Antibody side chains against a HicB-like antitoxin domain

An arginine projected from a helix in the middle of this binding site, where both antibody chains met it. It belonged to the target, a protein containing the HicB-like antitoxin domain of a toxin-antitoxin system, and the binder was an antibody Fv. Every structure and binding outcome described here was estimated by computation, and none was measured.

Target sequence: MKKAFRYNIIFRPEPEGGFTAIIPSLPGCVTHGRNLLEAKRMATDAIEGYIASLEKHKEPIPNDEENFFASVEVKSIHVHG

Starting Fv: VH: QVQLQESGPGLVKPSETLSLTCTVSGFSDPYQIIHWVRQAPGKGLEWLGVIDTDGNKEYNTPFTSRLTISVDTSKNQFSLKLSSVTAADTAVYYCARESNLSFDHWGQGTLVTVSS VL: EIVLTQSPDFQSVTPKEKVTITCRASQSVENKLHWYQQKPDQSPKLLIKHASTLHSGIPSRFSGSGSGTDFTLTINSLEAEDAATYYCQQTLEFPVTFGQGTKLEIK

A model of the two together, with the target as the first chain:
């Protein structure tokens, strides 16, 4: 590969401890770790497997390299679904 | 240009604390996962523990009471302290970088001898 | 703790022969099994990652296979410089563990 592939990960703390890792650009790519270190390590592995499957089936490979996250603060008065 | 370099004293007296530093340079990614591994003379590899740049860490069970691993992100330095050492702690100590679950870069290793 | 058992402990091999080293895990490690080469007085060097992926810069005579509990490192045409000790490693879960090593000598 000639360009970097980067994937954003959402870590959700679980009530029992540990984290669920969700990769939004790879639908269904979800893993778990007992702490953040494990969750990151397992997510990297899952991403590699997911991408290998996409390549095998000749499907487009998403890349978050040019994507970014931003946050805005809203007042709770007018939030619509 | 990527380098890991261990440093510390080569000789430590029994019952004292072994202190080592691993300096990491040349990586473009500021997030790193650094493992400590030792090898007694003529023996195999023994995993001691791991820490990431955020301070998350795990220790191998036999060492939980004696081992402290830490990071100073401002210096890209990872430190190991092993207290109450004996001759059984004589070994070459390595730091190694984890990438995608394998250790792709290792320091040169530093021999620590525990002797009076 | 996942125990990795290598076989053989030691092997003396003639150059250009095919060499096979095995690693058995006490429970499944999926493909999170890696192989390292260590020459005397040197640091370990990554050869094969994730059971079968050749690390950058490693000669193609090295290959790996297996998944789950049974893994093999193969050197298809042994060269004199391949005399070393070889270790398997699992990183699926903590503690990270290594096999006991396989010493390979030329003769």
């Amino acid at each position: 590969m000639k360009k970097a592939f980067r994937y954003n990960i959402i870590f959700r703390p679980e009530p029992e401890g540990g984290f669920t890792a969700i990769i939004p650009s790879l639908p269904g790519c979800v893993t778990h770790g007992r702490n953040l270190l494990e969750a990151k390590r397992m997510a990297t592995d899952a991403i590699e497997g997911y991408i290998a499957s996409l390549e095998k089936h000749k499907e487009p490979i998403p890349n978050d390299e040019e994507n970014f996250f931003a946050s805005v603060e809203v007042k709770s008065i007018h939030v619509h679904g | 240009q990527v380098q890991l370099q261990e440093s510390g004293p080569g000789l430590v007296k029994p019952s004292e604390t072994l202190s080592l530093t691993c300096t990491v340079s040349g990586f473009s990614d500021p997030y790193q996962i650094i493992h400590w591994v030792r090898q007694a003379p003529g023996k195999g590899l023994e995993w001691l523990g791991v820490i990431d740049t955020d301070g998350n860490k795990e220790y191998n069970t036999p060492f939980t009471s004696r081992l402290t691993i830490s990071v100073d992100t401002s210096k890209n330095q990872f430190s190991l302290k092993l207290s109450s050492v004996t001759a059984a702690d004589t070994a070459v100590y390595y730091c190694a970088r984890e990438s995608n679950l394998s250790f792709d870069h290792w320091g040169q290793g530093t021999l620590v001898t525990v002797s009076s | 703790e996942i125990v990795l058992t290598q076989s053989p402990d030691f092997q003396s091999v003639t150059p250009k022969e095919k060499v096979t080293i095995t690693c058995r895990a006490s429970q499944s490690v999926e493909n999170k099994l890696h192989w390292y080469q260590q020459k005397p007085d040197q640091s370990p060097k990554l050869l094969i990652k994730h059971a079968s992926t050749l690390h950058s810069g490693i000669p193609s005579r090295f290959s790996g296979s297996g998944s789950g509990t049974d893994f093999t490192l193969t050197i298809n045409s042994l060269e004199a410089e391949d005399a070393a000790t070889y270790y398997c490693q699992q990183t699926l879960e903590f503690p990270v563990t290594f096999g006991q090593g396989t010493k390979l000598e030329i003769k």

Residues are numbered sequentially along each chain. The arginine was target Arg41, and its helix also presented hydrophobic Leu37 and Met42, basic Lys40, and acidic Asp45 and Glu48. Each mutant carried one edit to the current lead, meaning the best design so far, which at first was the starting Fv.

1. Heavy-chain Glu98Gln lowered predicted affinity. In CDR-H3, the glutamate had rested against target Arg41 and formed a salt bridge with it, whereas the mutant could not be placed with confidence. Glutamine has nearly the same shape but no charge, so the loss of electrostatic pairing was the likely cause.

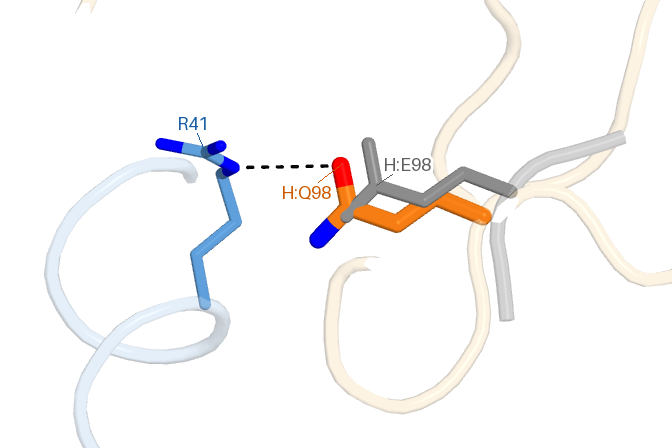
Heavy-chain Glu98Gln is shown beside target Arg41, with the old side chain gray, the new one orange and the target residue blue. Throughout, dashed lines are the polar contacts of just the one model drawn; the description keeps to bonds found in a majority of the models.

2. With heavy-chain Asp52Tyr, predicted affinity fell. This CDR-H2 aspartate had lain against target Leu37. Tyrosine might seem a better neighbor for leucine, but no reliable pose emerged, leaving it unclear whether added bulk or lost charge was responsible.

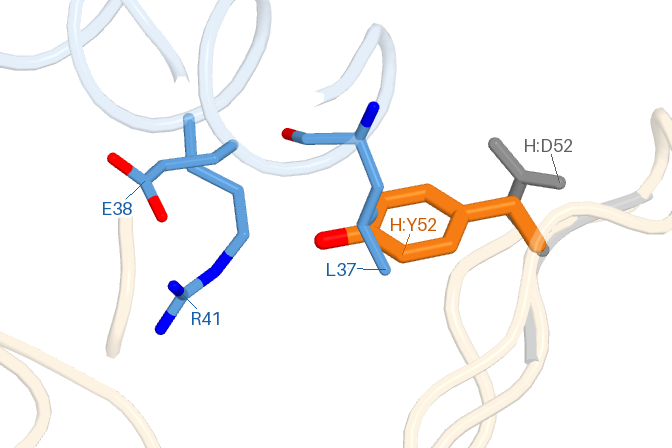
Heavy-chain Asp52Tyr is overlaid on the earlier design's pose, near target Leu37, Glu38 and Arg41.

3. Heavy-chain Ile33Arg brought a drop in predicted affinity. The isoleucine, in CDR-H1, had touched target Leu37 and Arg41, and the mutant's binding geometry was uncertain. A long, positive side chain plausibly suited neither a hydrophobic leucine nor another arginine.

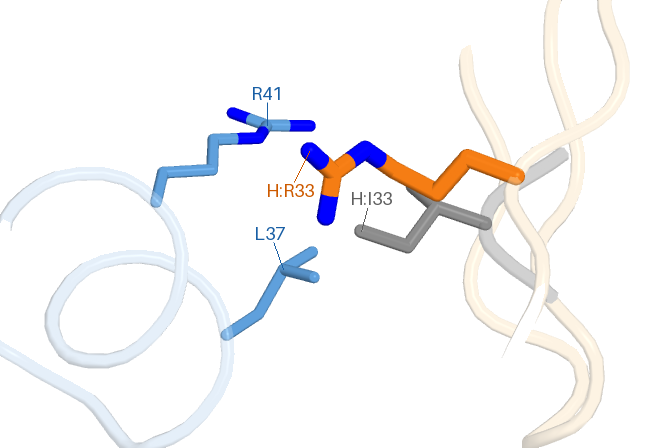
Heavy-chain Ile33Arg appears with target Leu37 and Arg41.

4. After heavy-chain Val50Lys, predicted affinity declined. The CDR-H2 valine had made a nonpolar contact with target Leu37. The mutant gave no dependable structure, although burying a charge beside leucine would be expected to carry a cost.

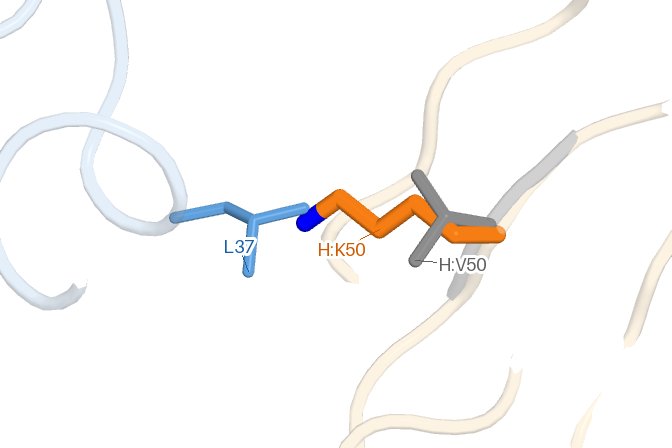
Heavy-chain Val50Lys is superimposed on the earlier design's pose, next to target Leu37.

5. Heavy-chain Leu101Gly reduced predicted affinity. From CDR-H3, the leucine had spanned target Arg41, Met42 and Asp45, but the mutant's contacts could not be assigned reliably. Glycine removes the side chain and frees the backbone, and either change could have hurt.

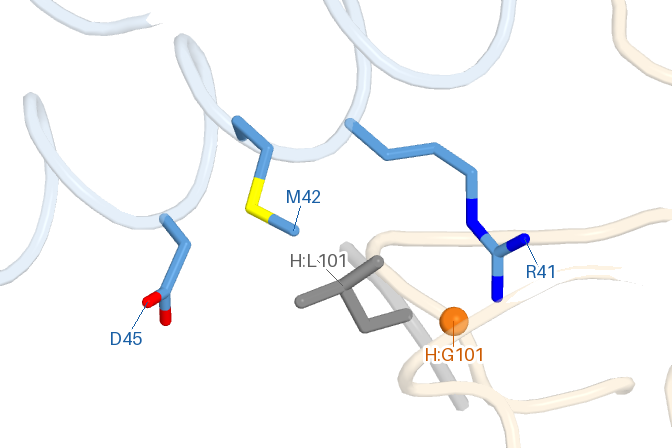
Heavy-chain Leu101Gly is drawn with target Arg41, Met42 and Asp45.

6. For heavy-chain Glu98Asp, predicted affinity went down. The glutamate's salt bridge to target Arg41 could not be confirmed for aspartate, because the pose was doubtful. Aspartate keeps the charge but is one methylene shorter, which suggested that reach mattered as well as charge.

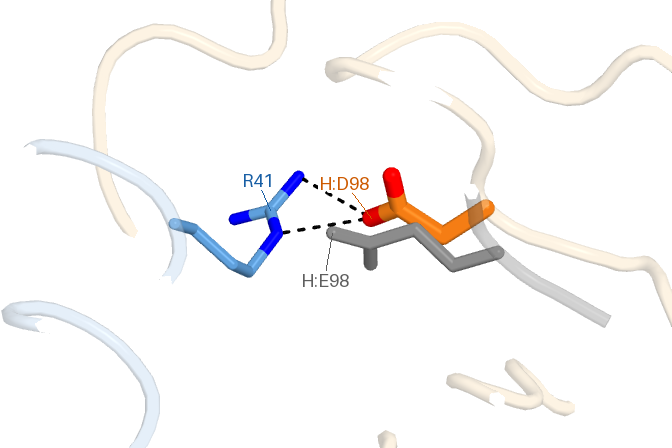
Heavy-chain Glu98Asp is seen next to target Arg41.

7. Heavy-chain Leu101Val left predicted affinity about the same, and the starting Fv remained the current lead. Valine kept the contacts with target Arg41 and Asp45 but no longer reached Met42. Together with the glycine mutant, this implied that some nonpolar bulk was useful here, while the Met42 contact was dispensable.

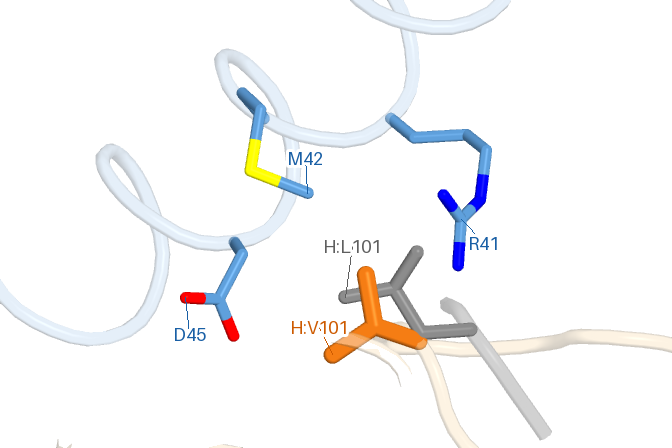
Heavy-chain Leu101Val is shown alongside target Arg41, Met42 and Asp45.

8. With heavy-chain Asn100Pro, predicted affinity rose sharply, and the mutant became the current lead. The CDR-H3 asparagine had hydrogen-bonded to target Glu48, whereas proline settled against Thr44, Asp45 and Glu48. Elsewhere, heavy-chain Val50 lost contact with target Leu37. A broader fit against the helix, perhaps helped by a stiffer loop, apparently outweighed both that loss and the missing hydrogen bond.

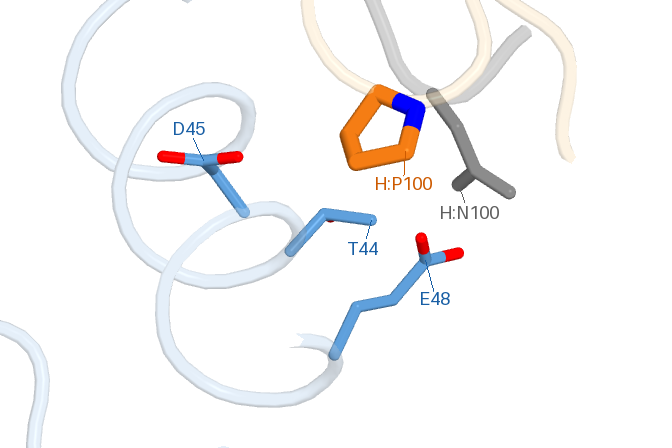
Heavy-chain Asn100Pro appears with target Thr44, Asp45 and Glu48.

9. Heavy-chain Asn56Asp raised predicted affinity and joined Pro100 in the current lead. The asparagine, in CDR-H2, had only grazed target Leu36, Leu37 and Lys40, but aspartate formed a salt bridge with Lys40. Since the two side chains are almost the same size, the gain probably came from the charge, even though heavy-chain Asp54 already paired with that lysine.

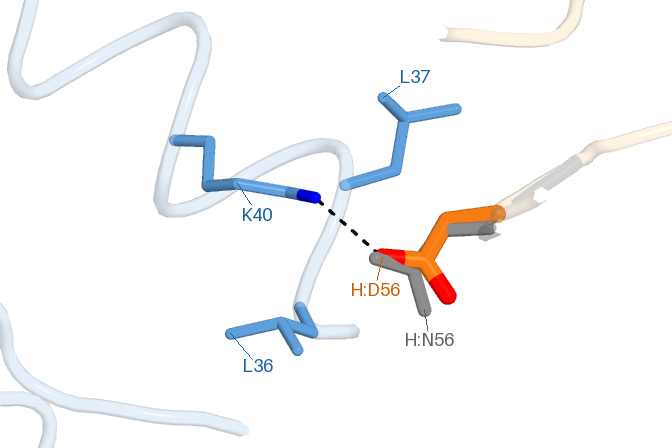
Heavy-chain Asn56Asp is drawn near target Leu36, Leu37 and Lys40.

10. Heavy-chain Asp56Phe sent predicted affinity steeply down. Phenylalanine exchanged the salt bridge to target Lys40 for contact with Leu36, while light-chain His50 came to rest against target Asp45. These contacts seemed a poor substitute for the ion pair, strengthening the case for an acid at this position.

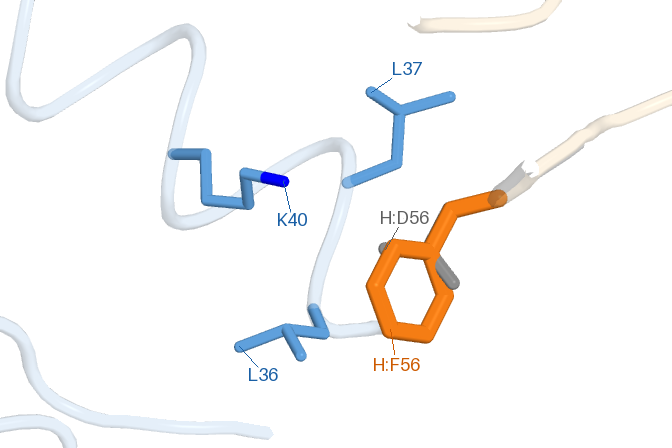
Heavy-chain Asp56Phe is shown with target Leu36, Leu37 and Lys40.

11. Light-chain Thr91Trp caused a large fall in predicted affinity. The CDR-L3 threonine had made a backbone hydrogen bond to target Arg41, whereas tryptophan simply leaned on the arginine. Heavy-chain Ile33 picked up contact with Arg41, but heavy-chain Leu101 lost it, and light-chain Phe94 parted from both target Leu37 and Arg41. The bulky indole probably disturbed the arrangement of side chains around the arginine.

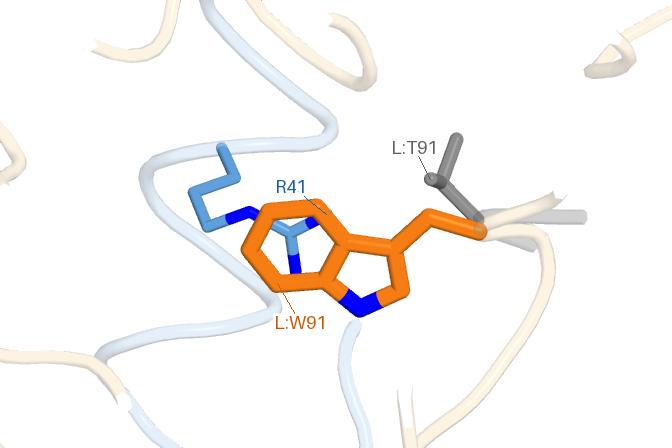
Light-chain Thr91Trp appears beside target Arg41.

12. With heavy-chain Glu98Met, predicted affinity dropped. Methionine still lay along target Arg41 but could not form the salt bridge, and a new backbone hydrogen bond from light-chain Leu92 to that arginine evidently did not compensate. Like the glutamine and aspartate mutants, this pointed to a need for negative charge at glutamate's length.

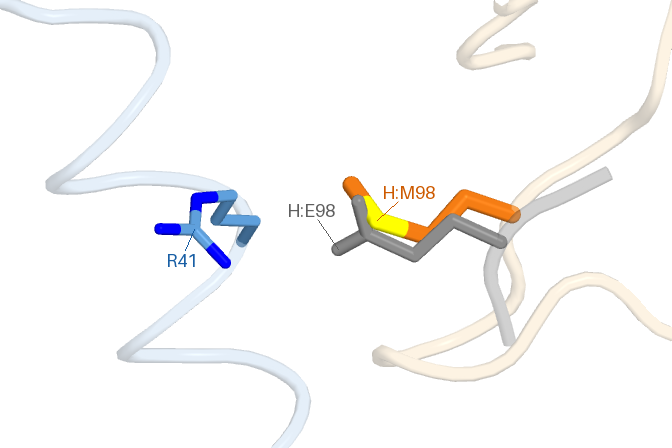
Heavy-chain Glu98Met is drawn with target Arg41.

13. Light-chain Phe94Met increased predicted affinity and was carried into the current lead. In CDR-L3, phenylalanine had contacted target Leu37 and Arg41, while methionine contacted only Arg41. The contacts did not explain the gain, though a flexible side chain may have fitted the arginine more comfortably than a rigid ring.

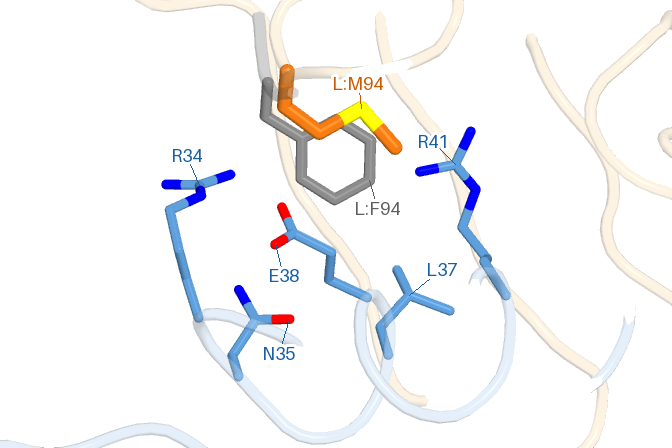
Light-chain Phe94Met is seen among target Arg34, Asn35, Leu37, Glu38 and Arg41.

14. After light-chain Thr91Asp, predicted affinity fell. Aspartate retained the backbone hydrogen bond to target Arg41 and added a salt bridge, so the contacts alone would have suggested a gain. Possibly the cost of stripping water from another carboxylate exceeded its benefit to an arginine already paired with heavy-chain Glu98.

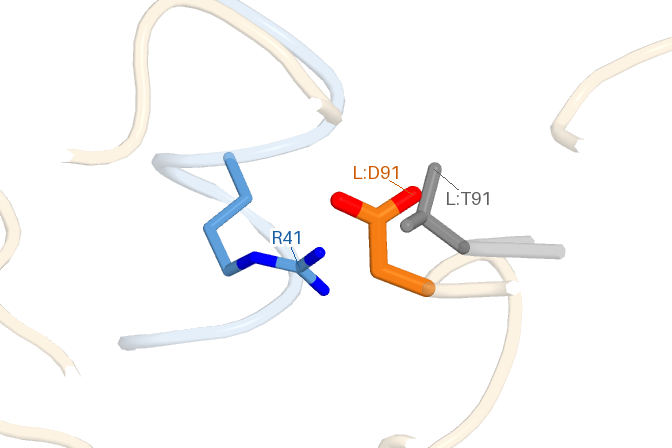
Light-chain Thr91Asp is shown next to target Arg41.

15. Heavy-chain Tyr31Arg cut predicted affinity severely. The CDR-H1 tyrosine had lain against target Lys40, but arginine held no consistent contact with the target. An aromatic ring can cover a lysine's hydrocarbon stem, and the edit likely both removed that packing and introduced repulsion between positive charges.

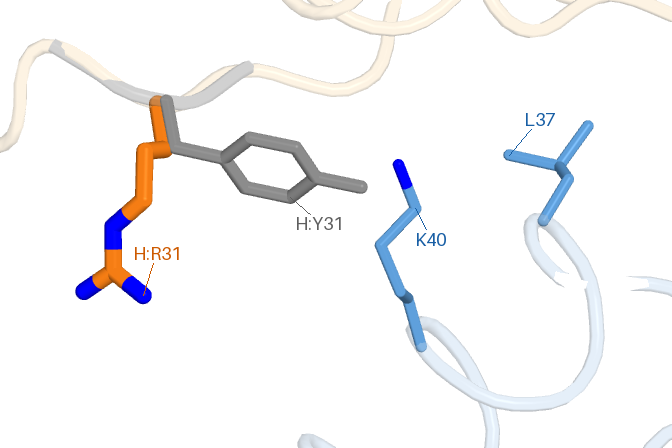
Heavy-chain Tyr31Arg appears with target Leu37 and Lys40.

The best design overall was mutant 13, which combined heavy-chain Asn100Pro, heavy-chain Asn56Asp and light-chain Phe94Met. Its predicted affinity was far above that of the starting Fv, and its interface was modelled with moderate confidence.

Final Fv: VH: QVQLQESGPGLVKPSETLSLTCTVSGFSDPYQIIHWVRQAPGKGLEWLGVIDTDGDKEYNTPFTSRLTISVDTSKNQFSLKLSSVTAADTAVYYCARESPLSFDHWGQGTLVTVSS VL: EIVLTQSPDFQSVTPKEKVTITCRASQSVENKLHWYQQKPDQSPKLLIKHASTLHSGIPSRFSGSGSGTDFTLTINSLEAEDAATYYCQQTLEMPVTFGQGTKLEIK

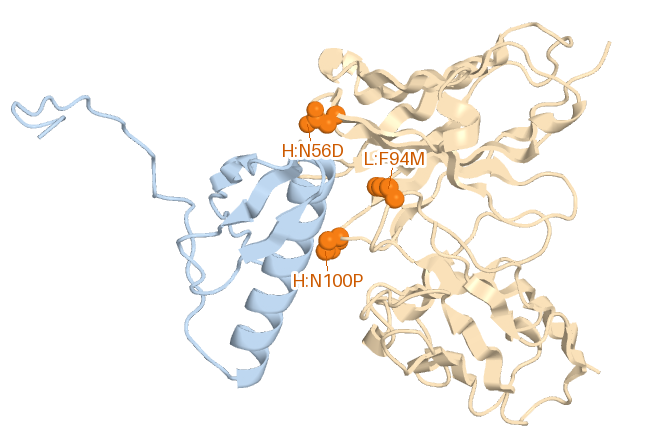
The whole final complex is shown with the target pale blue, the binder pale orange and the side chains that differ from the start as orange spheres.

Above all, the predictions favored a binder that accommodated two basic residues of the target. Around Arg41, they preferred glutamate at heavy-chain 98, leucine or valine at heavy-chain 101, methionine at light-chain 94, and a small, neutral threonine at light-chain 91 with its backbone hydrogen bond. Around Lys40, they preferred tyrosine at heavy-chain 31 and aspartates at heavy-chain 52 and 56. In the final model, both acids shared that lysine with heavy-chain Asp54, which was never varied.

Farther along the helix, proline at heavy-chain 100 was strongly favored over asparagine against target Thr44, Asp45 and Glu48. Light-chain Lys32 and His50 also engaged target Asp45, and heavy-chain Glu58 hydrogen-bonded to target Asn35, but no mutant tested their importance.

The predictions argued against positive side chains at heavy-chain 31, 33 and 50, and against large aromatics at heavy-chain 52 and 56 or light-chain 91. They also disfavored glycine at heavy-chain 101, a shorter or uncharged side chain at heavy-chain 98, and an extra acid at light-chain 91, despite the salt bridge it added.